Target, UPF0235 protein COU00_02505 from Candidatus Falkowbacteria: MLQKFKQQFRQKGEIYLRVKARPNAAATEIKDIMDDETVKIDVAAKPEKGKANAELIKFLAREFAVDKNNIRIIGGAGERVKLIKIKNSNYAKLFQTNVKCQITDVKSISNAKCLN

Starting binder, a 70-residue minibinder: MSEEEKEKLLEKKAQILIEYFYENKGDFDAMKRLFKQFSKEELKEIYRYMRKNGMDISLTQALKFYIENN

In silico complex, binder last:
Amino acid sequence: MLQKFKQQFRQKGEIYLRVKARPNAAATEIKDIMDDETVKIDVAAKPEKGKANAELIKFLAREFAVDKNNIRIIGGAGERVKLIKIKNSNYAKLFQTNVKCQITDVKSISNAKCLN
Amino acid sequence: MSEEEKEKLLEKKAQILIEYFYENKGDFDAMKRLFKQFSKEELKEIYRYMRKNGMDISLTQALKFYIENN
């Protein structure tokens, strides 16, 4: 069910997920992907003391085949909808380009200076 | 502004956000600072455009989260 996310993760070496977690489940599993691409995950852990977050991170580490240290809850740690960042531990070797687009004043973004 | 001109502008904004996103290695704090310079309605327009055109799914996830929590 995470095919699009895994494909971009392989290509870019990182991915953000919005995850709607349901704790106290019998098993940790992906239940659905909502229309706005929020990923619904049942979590086999109690919600308190970070147990559900730890189980979620463990599950996602297996799904994306990365070390748990490459997974961070960026926002919503105490909320049901969380923003989670997953990085590939070897991604640094893939980012060697120096092409940059500098955005110092977004009021001029309609006349963006980032050209080929 | 014609609809065609509006979409060209949205495409440029989306592409600049994508480039900034990867230049900063997807750092959410960096992206929040940039997002704050747009109106919420403008961010929603960019989000809808990116979803419609299948643009970067990682950035759309971060953008949607920002919109919902700000």

The site spanned the target's N-terminal helix (Lys4, Phe5, Gln8, Lys12), strands carrying Tyr16, Arg18, Ile74, Leu83 and Lys85, and the acidic run Asp35 to Glu37. The binder's fourth helix lay across it, while its first two helices also touched the target's C-terminal tail. All structures and outcomes here were computed, and none was measured experimentally.

Round 1 combined Y22S and Y47H, and computed binding went down sharply. In the binder's first helix, Tyr22 had hydrogen-bonded to target Gln8 and rested against target Lys12, whereas Tyr47 in the third only grazed target Asp36. The variant had no reliable pose. Serine's short reach is a plausible cause, though the two changes were not separated.

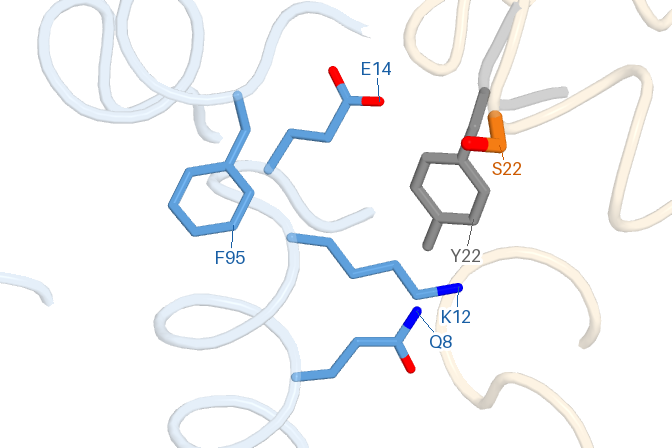
Y22S near target Gln8, Lys12 and Glu14, with the old side chain gray, the new one orange and target residues blue. These views use one predicted model apiece and draw its polar contacts as dashes; some don't hold up in repeat predictions, and the text doesn't count them.

Round 2 made A62V, which was predicted to bind far better and became the best design so far. Both alanine and valine at this fourth-helix position packed against target Tyr16. Valine's two extra methyl groups probably filled the space beside the ring more snugly, even though binder Phe65 lost contact with target Lys82.

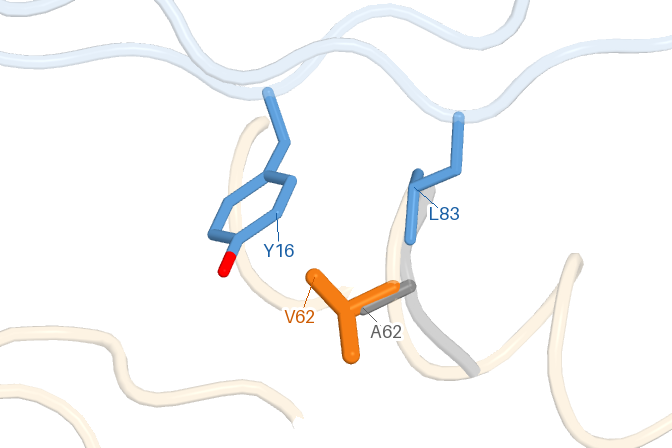
A62V with target Tyr16 and Leu83.

Round 3 tried K13Y in the first helix, and the predicted effect was strongly negative. Lysine had lain against Ile109 in the target's tail, while tyrosine met Val106 and Lys107. Binder Phe38 also traded Ile109 for Lys107, and binder Glu42 gained a salt bridge to that lysine. The tail contacts were rearranged, but this does not readily explain so large a drop.

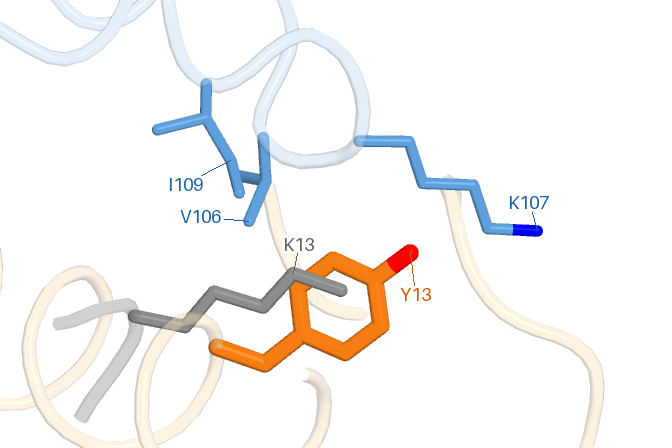
K13Y with target Val106, Lys107 and Ile109.

In round 4, D56H with F65H ranked far worse and gave no dependable pose. Binder Asp56, in the loop before the fourth helix, had hydrogen-bonded to target Gln8, and Phe65 had covered target Arg18, Gly75 and Leu83. A smaller, more polar histidine may suit that patch poorly, but either change could have been responsible.

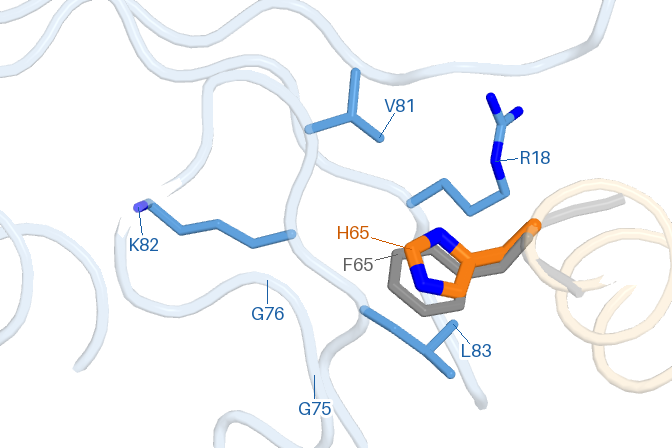
F65H, overlaid on the earlier pose, with target Arg18, Gly75 and Leu83.

Round 5 introduced K12F into the binder's first helix, and predicted affinity decreased. The lysine had no consistent partner. Phenylalanine reached Leu115 near the target's end, but binder Leu34 lost target Ile103, so the new hydrophobic contact may have come at the expense of existing packing.

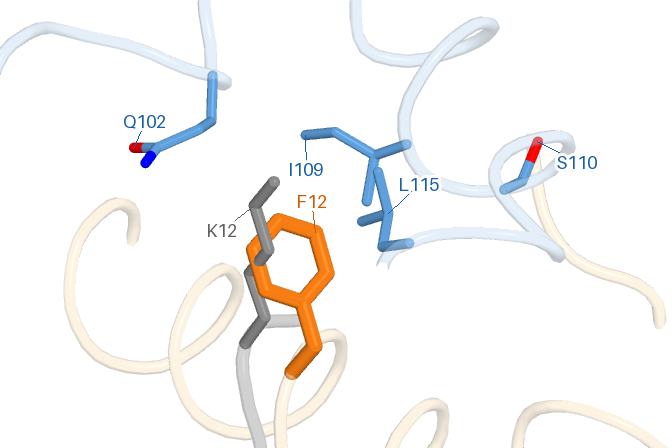
K12F with target Ile109, Ser110 and Leu115.

With E68Q in round 6, computed binding went down. Glu68, late in the binder's fourth helix, had formed a salt bridge with target Arg18 while sitting near the like-charged target Asp36. Glutamine kept a hydrogen bond to Arg18 but gave up the charge. The attraction was apparently worth more than relief from the repulsion.

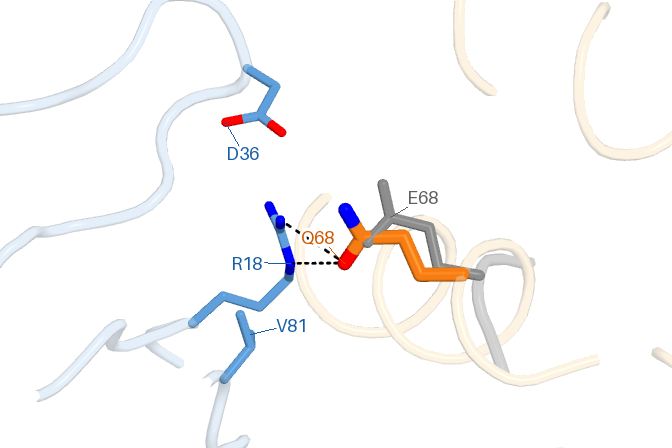
E68Q with target Arg18, Asp36 and Val81.

Round 7 paired E19Q with D56Q and was predicted to bind much worse. Binder Glu19, in the first helix, had touched target Val99, and Asp56 had bonded to target Gln8. No pose could be trusted. This was the second large drop involving Asp56, suggesting that a short, acidic side chain mattered there, although it was never changed alone.

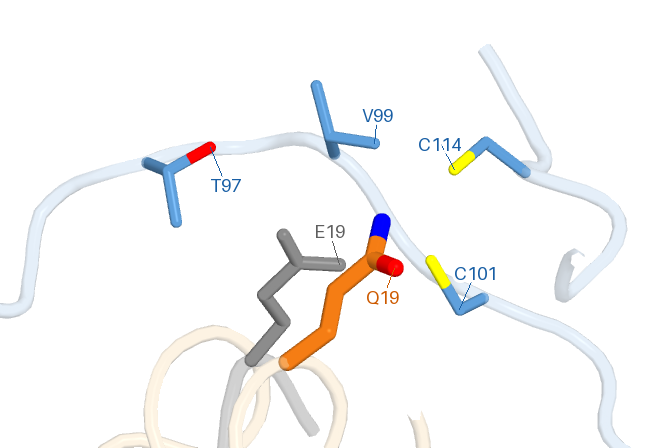
E19Q with target Thr97, Val99 and Cys101.

Round 8 tested I57Y at the start of the fourth helix, and it ranked about the same. Tyrosine retained isoleucine's packing on target Lys4, Phe5 and Gln8 and its backbone hydrogen bond to Gln8, but no longer touched target Ile15. The position seemed to accept either bulky side chain, and the design kept Ile57.

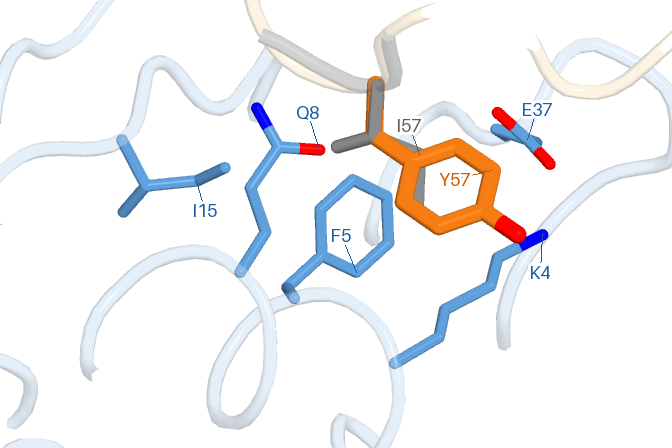
I57Y with target Lys4, Phe5, Gln8 and Ile15.

For K12E with K13R in round 9, predicted affinity decreased steeply. Of these two binder lysines, only Lys13 had a steady contact, with target Ile109. The pair reversed one charge and enlarged the neighboring side chain, leaving the pose uncertain. The sparse earlier contacts do not account for the loss.

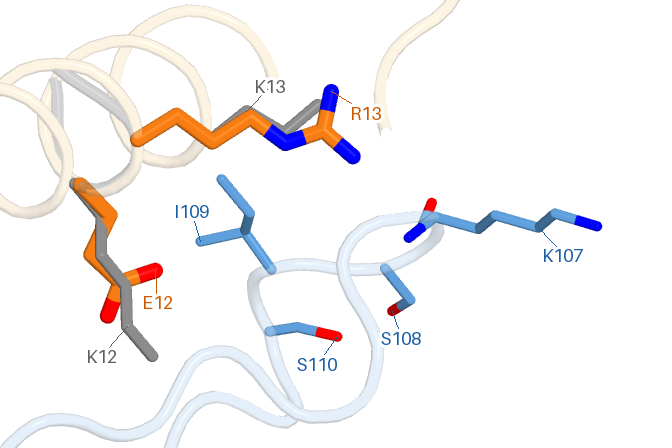
K13R and K12E, overlaid on the earlier pose, with target Lys107 through Ser110.

Round 10 made F28K, with a strongly negative predicted effect. Phe28, in the binder's second helix, had packed on target Ile74 and Leu83, and the lysine variant had no credible pose. A flexible, charged side chain was probably a poor substitute for a ring on that hydrophobic strand surface, especially near target Lys85.

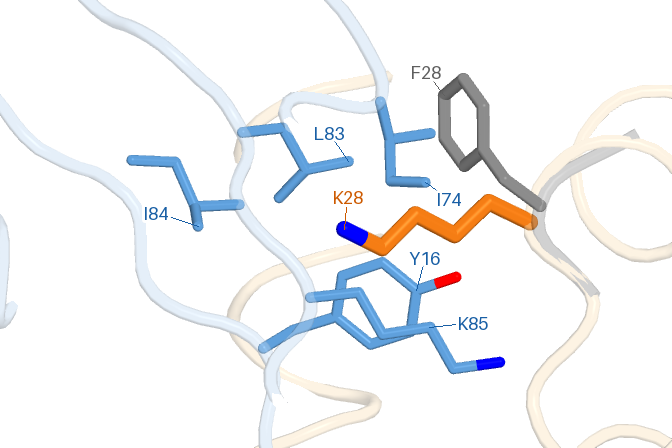
F28K, overlaid on the earlier pose, with target Tyr16, Ile74, Leu83 and Lys85.

Round 11 brought K13D and S58K together, and computed binding went far down. Besides the binder's Lys13 contact with target Ile109, this put at risk Ser58 in the fourth helix, which nestled against target Ile15 and hydrogen-bonded to the backbone of target Tyr16. Lysine may not have fitted that close space, but with two changes and no reliable pose, the cause stayed open.

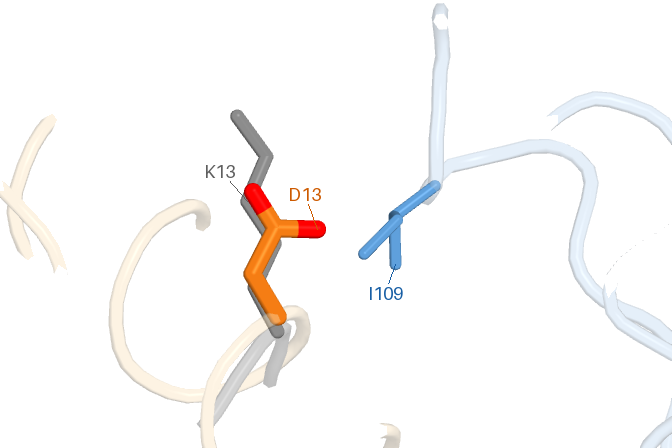
K13D, overlaid on the earlier pose, with target Ile109.

In round 12, E19A left predicted affinity essentially unchanged and was not adopted. Alanine gave up the glutamate's contact with target Val99 and found no other regular partner. That contact evidently counted for little, which makes D56Q the likelier cause of the drop in round 7.

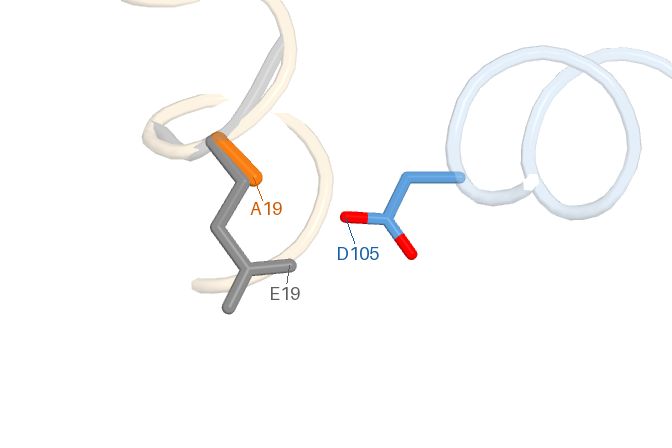
E19A, with the old binder overlaid on the new pose, and target Asp105.

Round 13 joined E19L to D27F and ranked worse. Binder Glu19 had touched target Val99, and Asp27, in the loop after the first helix, had brushed target Tyr16 and Lys85. Neither hydrophobic replacement made a lasting contact. Binder Gly26 also lost its backbone hydrogen bond to target Lys85, so a disturbed loop may have outweighed new packing by Ser58 and Val62.

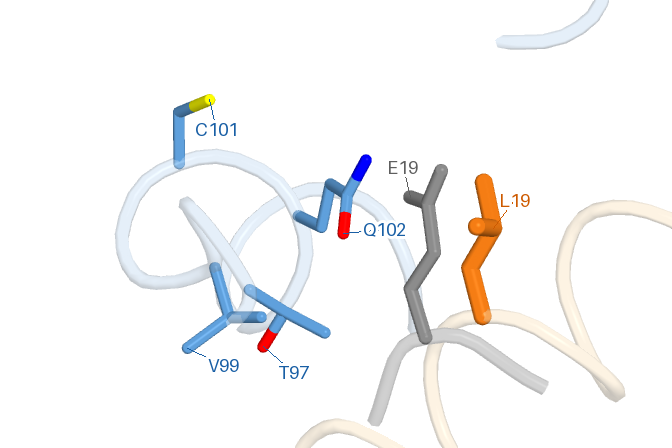
E19L with target Thr97, Val99 and Cys101.

Round 14 combined L9M with G26S, was predicted to bind better, and became the best design so far. In the binder's first helix, Leu9 had only skimmed target Ser110, and methionine had no steady partner. In the loop, Ser26 kept glycine's backbone hydrogen bonds to target Tyr16 and Lys85 and added hydrogen bonds to target Glu14 and Lys85. The small hydroxyl is the more likely source of the gain, though neither change was tested alone.

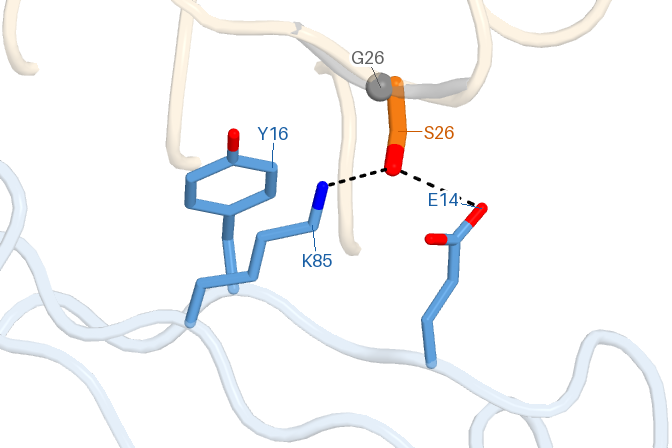
G26S with target Glu14, Tyr16 and Lys85.

Round 15 added Y22N and D27E to that design, and the predicted effect was negative. Binder Asn22 hydrogen-bonded to target Lys12 but lacked tyrosine's packing there and its bond to target Gln8. Glu27 reached target Lys85 for a salt bridge, while Ser26 lost a hydrogen bond to the same lysine, perhaps through competition. Binder Asp56 gained a salt bridge to target Lys12, but Arg51 lost its own to target Glu37. The new polar contacts apparently did not repay those displaced.

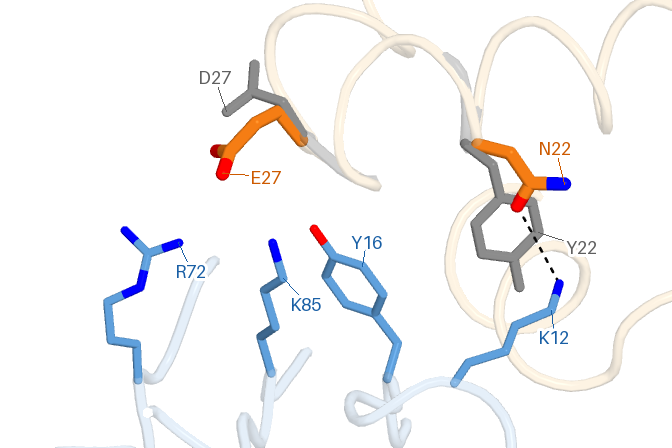
Y22N and D27E, with the old binder overlaid on the new pose, and target Lys12, Tyr16 and Lys85.

In round 16, F28L ranked far worse. Leucine still packed on target Ile74 and Leu83, but the position lost its backbone hydrogen bond to target Tyr16, and binder Lys25 and Ser26 lost theirs to target Lys85. Together with F28K, this suggested that hydrophobicity alone was insufficient and that the ring helped hold the loop against the strands.

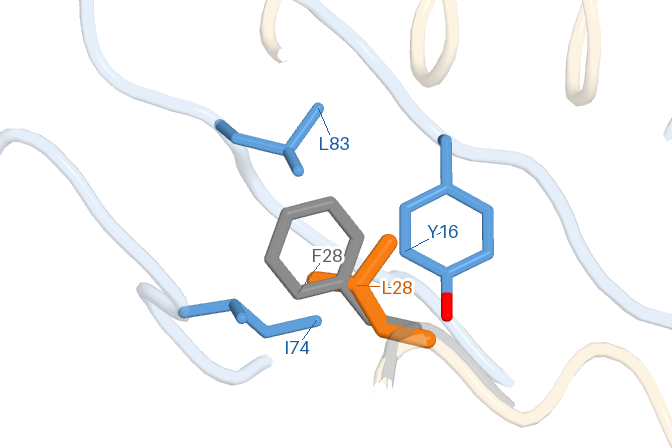
F28L, with the old binder overlaid on the new pose, and target Tyr16, Ile74 and Leu83.

The best design overall came from round 14 and carried L9M, G26S and A62V. It ranked far better than the start, with a confidently predicted interface.

Final binder: MSEEEKEKMLEKKAQILIEYFYENKSDFDAMKRLFKQFSKEELKEIYRYMRKNGMDISLTQVLKFYIENN

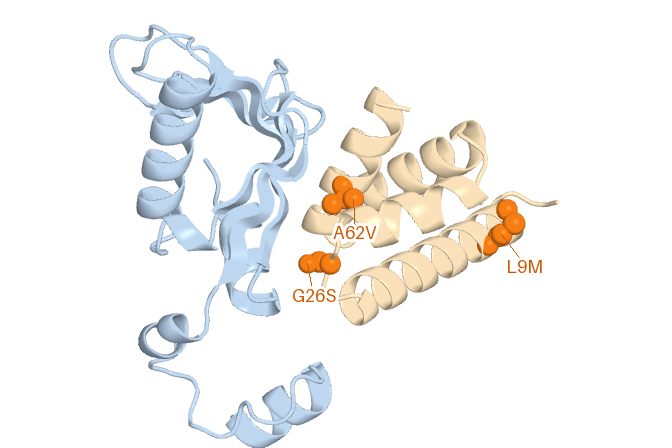
The final complex, with the target pale blue, the binder pale orange and side chains that differ from the start as orange spheres.

Against this target, the predictions favored close packing on the strands around Tyr16, with the clearest support for valine at binder position 62 and phenylalanine at 28, over target Ile74 and Leu83. They also favored preserving the backbone bonds of binder Lys25 and Ser26, probably helped by the serine hydroxyl, and an acid at 68 facing target Arg18. Position 57 accepted isoleucine or tyrosine against the target's N-terminal helix. Binder Tyr22, Asp56, Ser58 and Phe65 looked worth keeping, although they were only changed in pairs. The predictions argued against a charged or smaller side chain at 28, against replacing binder Lys13, and against adding aromatic bulk toward the target's tail.